User: The target is competence protein ComFC from Corynebacterium.

Target sequence: MDRILITEAIRSREDFYGALGRLRSNAAGAPHNLDDLADFLREQHIQAIIAADFDLEQDDLSRISSVLEDQGVALVR

Starting antibody Fv, with heavy (HC) and light (LC) chains each numbered sequentially: VH: QVQLVQSGAEVKKPGASVKVSCKAFGYTFTDFNIHWVRQAPGQGLEWVGWIIGVLDRTNYAQKFQGRVTMTRDTSISTAYMELSRLRSDDTAVYYCARFDYRLNAFDIWGQGTMVTVSS VL: DIQMTQSPSSVSASVGDRVTIACRASESIFSLLNWYQQRPGKAPQLLIYAASSLQSGVPSRFSGSGSGTDFTLTINSLQPEDFATYYCQQYFATPNTFGGGTKLEIK

Co-folded model of the target and the binder:
Amino acid sequence: MDRILITEAIRSREDFYGALGRLRSNAAGAPHNLDDLADFLREQHIQAIIAADFDLEQDDLSRISSVLEDQGVALVR
Amino acid sequence: QVQLVQSGAEVKKPGASVKVSCKAFGYTFTDFNIHWVRQAPGQGLEWVGWIIGVLDRTNYAQKFQGRVTMTRDTSISTAYMELSRLRSDDTAVYYCARFDYRLNAFDIWGQGTMVTVSS
Amino acid sequence: DIQMTQSPSSVSASVGDRVTIACRASESIFSLLNWYQQRPGKAPQLLIYAASSLQSGVPSRFSGSGSGTDFTLTINSLQPEDFATYYCQQYFATPNTFGGGTKLEIK
């Protein structure tokens, strides 16, 4: 049921973290690293993230995608 | 050349365990995860579980929970699947497959390992 | 678990025919649907990812369409090498589930 829609451009893991913080909490509650991201996803009960404009370099893609998969969060791009 | 090469066929008795290996060539092993999929003779594809290389995390289909263990050795770019307490309906070809995060799909498959469980 | 229903379970066709294979998800999976081809005795191979995107090296006679719950694989002008079993697969939710397969046989 819980889905997040991200319409802003995502080009880095920092872009991704900021977008999540703005949509589910203020920027002060945004993830700051991969462990924070995992906690954020779990605590917010997110099932899916729909990202309209998503293009990460391989390192960021691998790291973000691995955390999403571990937490059972679908990424729709 | 990117490929996954699996260990050879196994014949086992009910109650035994089997450990299948899947060695990766031609790519950075930890940039992708490995899924295991099996196929009983004449049947369709059944997802068994995954292991995430960069996080050393696993997830198994409920029907295999408690009987399957997936591990990896990143120093030799190899994933393993061990299935215990084998029964005759575990007879299948077991595939490893690389999940490509850019595609969200299994873009490279191993050749398969036949595991036969018979008394 | 998300159930994937393929139809038909088998089809007989001739070289040059147009064939359409359907796959239905038990709930919306957006476009997170892949198609695989499996020739007899071989491992599956990726044909289409994200419902409609062709994998590198896949001939343009293959196409995929759909979103939500209803998806279609179309093969235009069948070739001898296309006689195989085709599987859809969703990756929206764990466990990643496959359709039951559609066996395409030569008439």

Model: All structures and outcomes here are computed predictions, untested by experiment.

User: What does LC Phe92 to Tyr do?

Model: The mutant underperforms the starting design in silico by a wide margin. LC Phe92, in CDR-L3, rests against target Ala74, whereas the tyrosine version has no reliably predicted binding arrangement. The added hydroxyl may be hard to accommodate beside this small nonpolar residue. Phenylalanine stays.

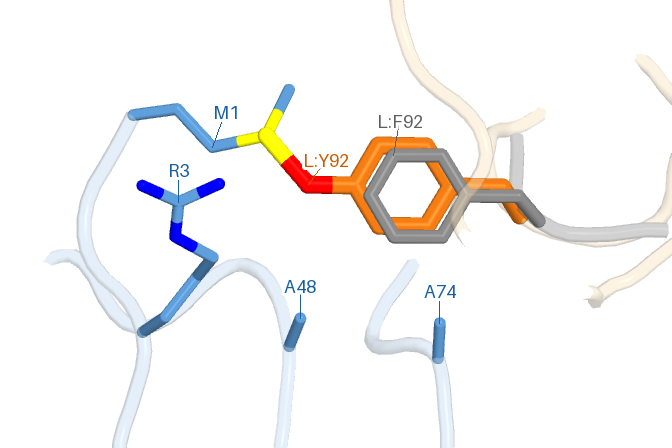
LC Phe92 to Tyr, with the old side chain gray, the new one orange, and target Met1, Arg3, Ala48 and Ala74 blue. Only one of the repeated predictions is pictured each time, with dashes for its possible hydrogen bonds; the text counts only contacts that most of the models share.

User: And HC Arg57 to Tyr?

Model: The calculation strongly disfavors it, so the starting design stands. HC Arg57, in CDR-H2, lies against target Asp70 and forms a salt bridge with it. The mutant cannot be placed on the target with confidence, leaving the cause uncertain, but a rigid ring may fit poorly where a flexible side chain sat.

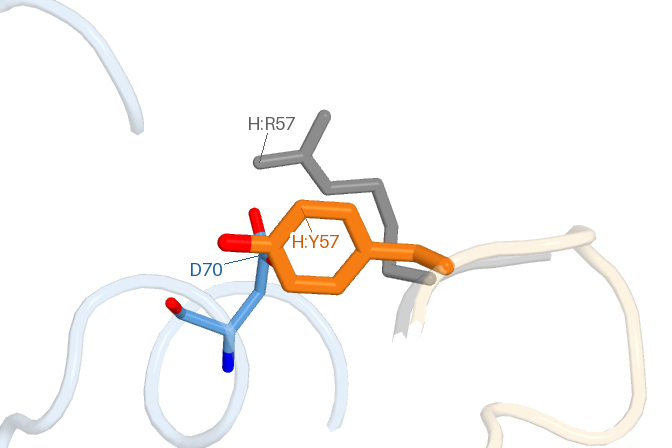
HC Arg57 to Tyr near target Asp70, with the mutant laid onto the earlier design's pose.

User: How does HC Val54 to Tyr fare?

Model: It outperforms the start in silico and becomes the best design so far. Valine at this CDR-H2 position only grazes target Ser66, while tyrosine settles against Leu34, Arg63 and Ser66. The larger ring probably covers surface that valine cannot reach, outweighing a lost contact between LC Leu32 and target Val76.

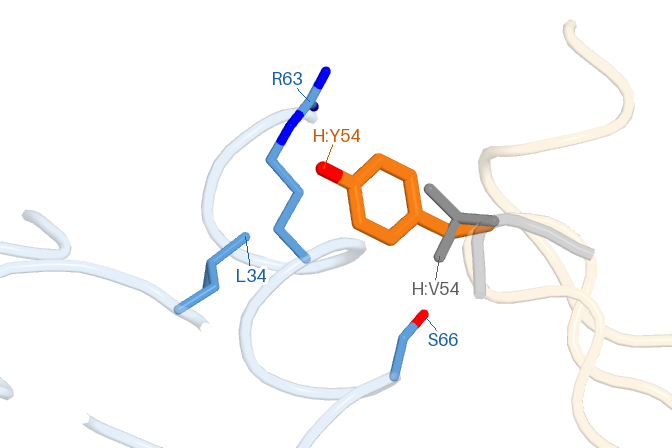
HC Val54 to Tyr, with target Leu34, Arg63 and Ser66.

User: With that tyrosine in place, what about LC Ser31 to Asn?

Model: This substitution is favored by the calculation and is carried forward. The CDR-L1 serine has no consistent target contact, and the longer asparagine just reaches target Val76 and Arg77. Nearby, LC Phe30 picks up target Met1 and LC Leu32 regains Val76, although HC Arg102 loses its hydrogen bond to target Gln58. The benefit may come from better seating of the whole loop.

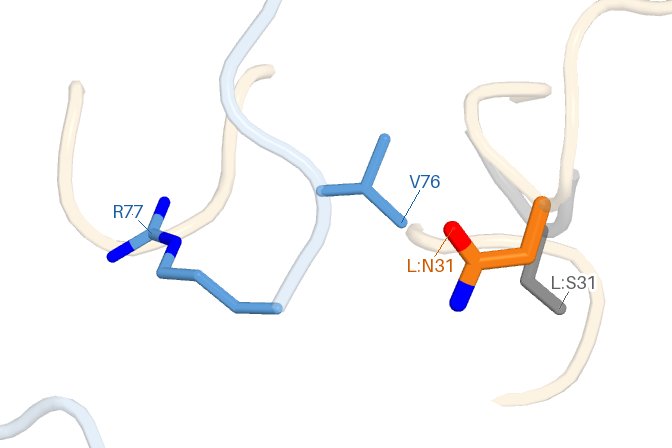
LC Ser31 to Asn, with target Val76 and Arg77.

User: What happens next door, with LC Leu32 to Ile?

Model: It comes out level with the best design so far, and leucine stays. Both isomers press against target Val76, suggesting that either shape suits this nonpolar contact. Elsewhere, LC Tyr91 replaces HC Tyr101 as a hydrogen-bond partner of target Glu69, and LC Phe30 loses target Met1.

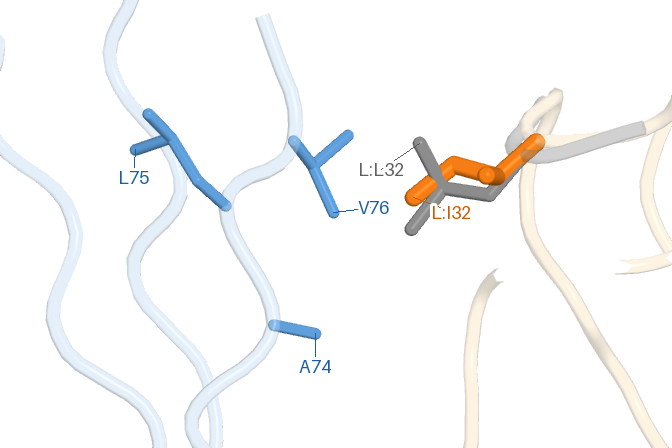
LC Leu32 to Ile, with target Ala74, Leu75 and Val76.

User: What about HC Asp31 to Tyr?

Model: The calculation is indifferent, so aspartate remains. HC Asp31, in CDR-H1, sits near the like charge of target Asp59. Tyrosine removes that pairing and lies against target Gln58, Asp59 and Ser62. HC Ile52 also gains contact with target Glu69, and HC Arg102 recovers its bond to Gln58. These apparent gains do not explain the tie.

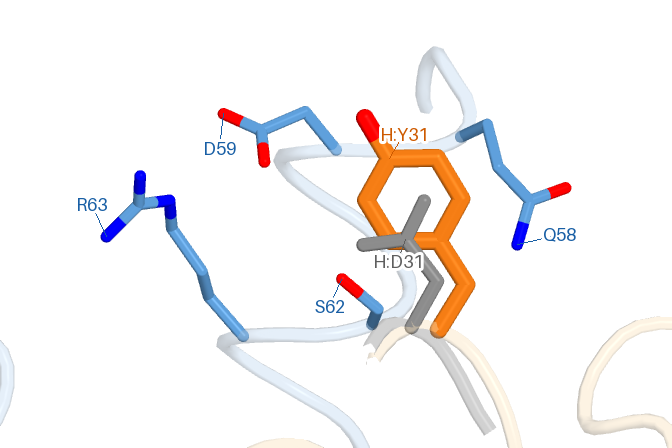
HC Asp31 to Tyr, with target Gln58, Asp59, Ser62 and Arg63.

User: And reversing the charge, HC Asp31 to Lys?

Model: That mutant underperforms in silico and is dropped. Lysine could in principle pair with target Asp59, but it only brushes Asp59 and Ser62, forming no salt bridge. Elsewhere, HC Arg102 and LC Tyr91 gain hydrogen bonds to target Gln58 and Glu69, and LC Phe92 reaches target Ala48. The contacts do not account for the decline, but an opposite charge nearby is evidently not enough.

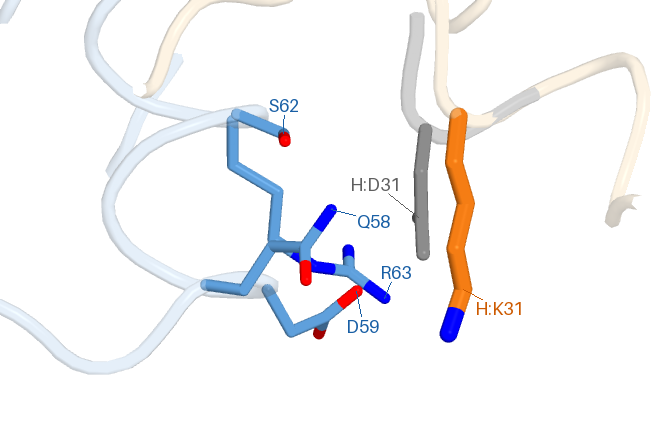
HC Asp31 to Lys, with target Gln58, Asp59, Ser62 and Arg63.

User: How does HC Tyr54 to Asp compare?

Model: It is disfavored by the calculation, and tyrosine is kept. The ring's contacts with target Leu34, Arg63 and Ser66 disappear, and aspartate finds no lasting partner, not even Arg63. It is probably too short and polar for this patch. New hydrogen bonds from HC Arg102 to target Gln58 and from LC Tyr91 to target Glu69 do not compensate.

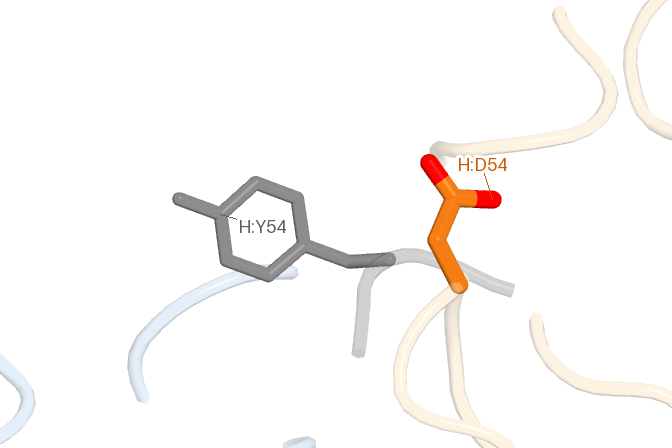
HC Tyr54 to Asp, with the old binder laid onto the new pose and no target residue close enough to draw.

User: What does HC Asn33 to Ser do?

Model: In silico it far outperforms the best design so far and takes its place. Both side chains hydrogen-bond to target Glu69 from CDR-H1, so the visible differences lie around them. HC Ile52 and HC Tyr101 now close against Glu69, and HC Arg102 bonds to target Gln58 again. Plausibly, the smaller serine keeps the polar link while letting neighboring loops sit more snugly on the helix.

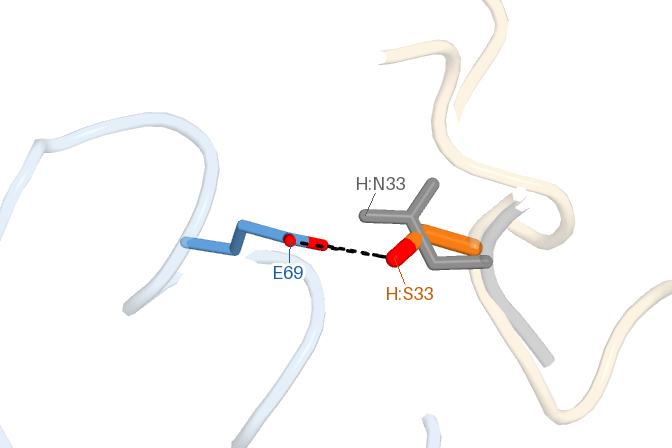
HC Asn33 to Ser, with target Glu69.

User: From there, what about HC Leu55 to Tyr?

Model: The prediction is essentially unchanged, so leucine stays. Either residue at this CDR-H2 position covers target Ser66 and Val67, and the ring adds no new partner. Meanwhile, HC Tyr54 loses contact with Ser66, and HC Asn104 loses a hydrogen bond to the backbone of target Leu75, without evident cost.

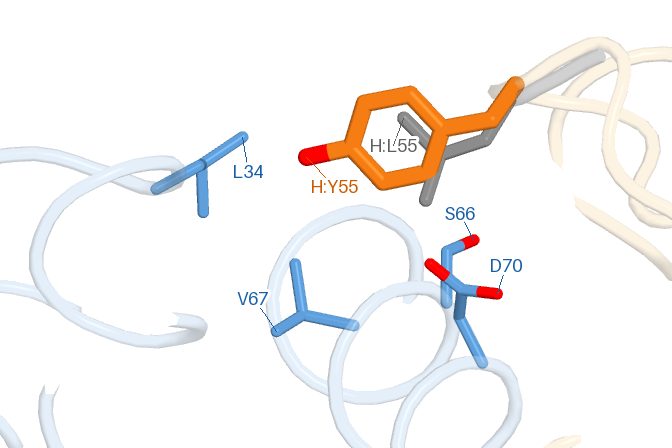
HC Leu55 to Tyr, with target Leu34, Ser66, Val67 and Asp70.

User: And HC Arg57 to Ser?

Model: It ties with the best design so far, which keeps arginine. Serine trades the salt bridge and close packing with target Asp70 for a hydrogen bond to the same residue. The positive charge therefore seems dispensable in this background, and the earlier tyrosine result more likely reflects bulk or shape.

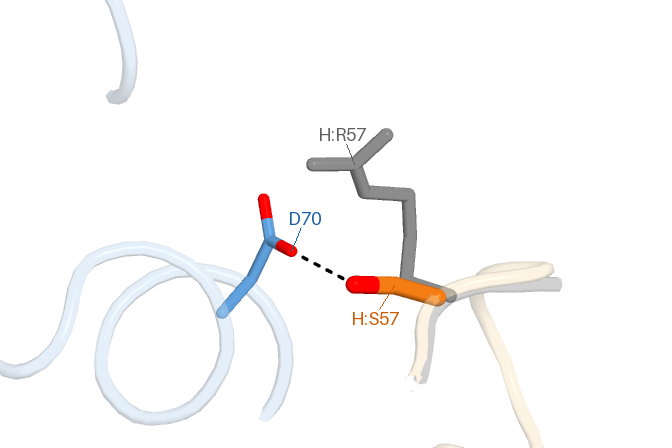
HC Arg57 to Ser, with target Asp70.

User: How does LC Phe30 to Trp fare?

Model: The calculation neither favors nor disfavors it, and phenylalanine remains. This CDR-L1 ring lies across target Met1, Arg3, Ile50 and Val76. Tryptophan keeps all but Met1, so the patch appears to accept a larger ring without rewarding it.

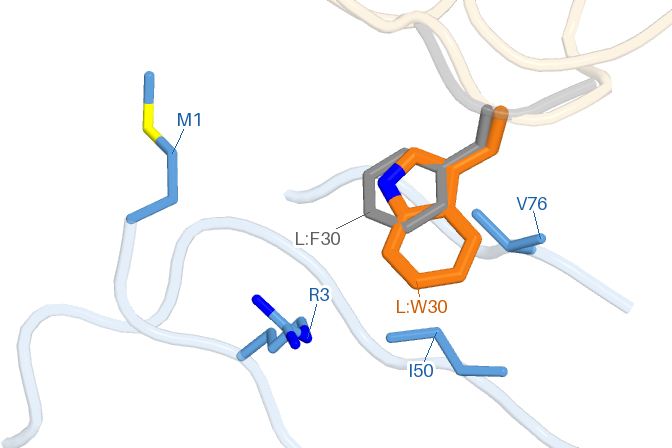
LC Phe30 to Trp, with target Met1, Arg3, Ile50 and Val76.

User: What about HC Phe99 to Tyr?

Model: The two perform alike in silico, so the substitution is not adopted. Phenylalanine in CDR-H3 only skims target Glu69, and tyrosine meets it more fully. HC Asn104 also switches its hydrogen bond from the target's Leu75 backbone to Arg77. This looks like a rearrangement with no net benefit.

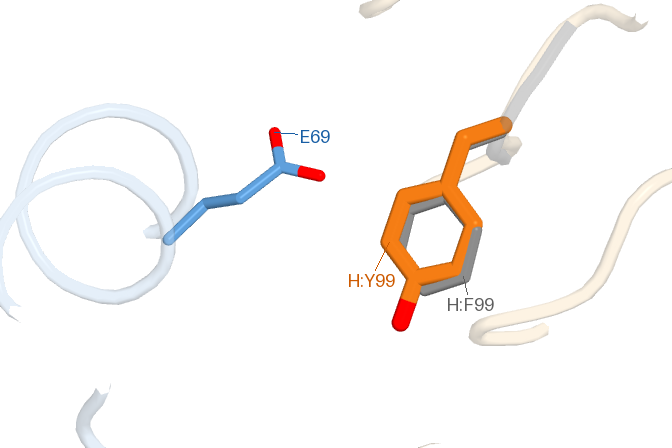
HC Phe99 to Tyr, with target Glu69.

User: What happens with LC Phe30 to Met?

Model: The mutant matches the best design so far in the calculation, and phenylalanine is retained. Methionine holds on to target Arg3 and Val76 but gives up Met1 and Ile50. Together with tryptophan, this suggests that a sizable hydrophobic side chain over Arg3 and Val76 suffices, aromatic or not.

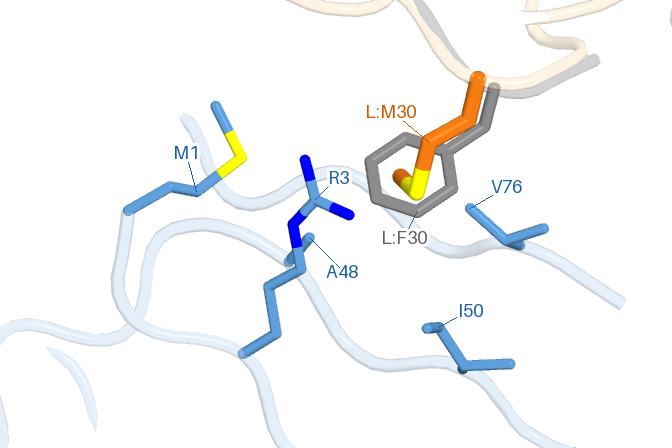
LC Phe30 to Met, with target Met1, Arg3, Ala48, Ile50 and Val76.

User: And HC Asn104 to Tyr?

Model: It makes no appreciable difference in silico, so asparagine stays. From CDR-H3, asparagine hydrogen-bonds to the backbone of target Leu75. Tyrosine instead bonds to target Ser65 and leans on Leu75 and Arg77, apparently an even exchange.

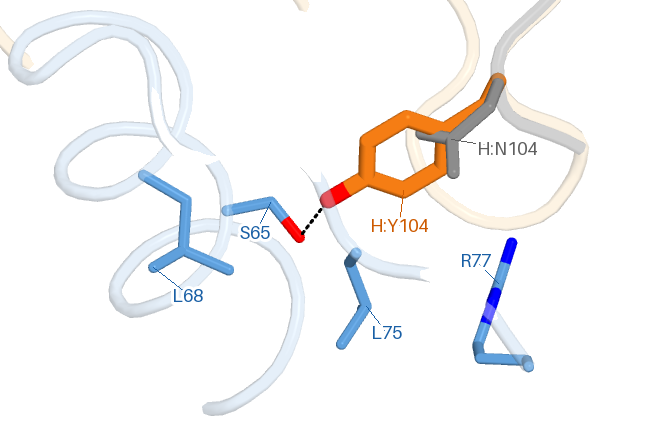
HC Asn104 to Tyr, with target Ser65, Leu68, Leu75 and Arg77.

User: Which design is best overall?

Model: The one combining HC Val54 to Tyr, LC Ser31 to Asn and HC Asn33 to Ser. It far outperforms the start in silico, and its interface is predicted with confidence.

Its sequence: VH: QVQLVQSGAEVKKPGASVKVSCKAFGYTFTDFSIHWVRQAPGQGLEWVGWIIGYLDRTNYAQKFQGRVTMTRDTSISTAYMELSRLRSDDTAVYYCARFDYRLNAFDIWGQGTMVTVSS VL: DIQMTQSPSSVSASVGDRVTIACRASESIFNLLNWYQQRPGKAPQLLIYAASSLQSGVPSRFSGSGSGTDFTLTINSLQPEDFATYYCQQYFATPNTFGGGTKLEIK

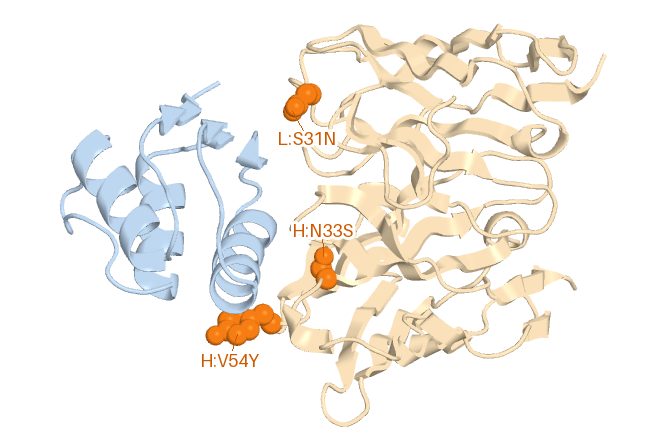
The final complex, with the target pale blue, the binder pale orange, and side chains that differ from the start as orange spheres.

User: What does this target want from a binder?

Model: The predictions favor a close fit along the target helix bearing Ser62 to Asp70. Target Glu69 takes hydrogen bonds from HC Ser33, His35 and Tyr101, with serine much preferred to asparagine at HC 33. HC Trp50 and Ile52 cover target Glu69 and Asp70, while HC Arg102 bonds to target Leu56, Gln58 and Arg77. Of these binder positions only HC 33 is varied, so the importance of the rest is inferred from contacts.

The calculation also favors a large ring at HC 54, reaching target Leu34 and Arg63, and asparagine over serine at LC 31. It accepts several hydrophobic shapes at LC 30 and LC 32 over target Val76, leucine or tyrosine at HC 55, and arginine or serine at HC 57 facing target Asp70.

The choices it disfavors are aspartate at HC 54, lysine at HC 31 and, most strongly, tyrosine at HC 57 or LC 92.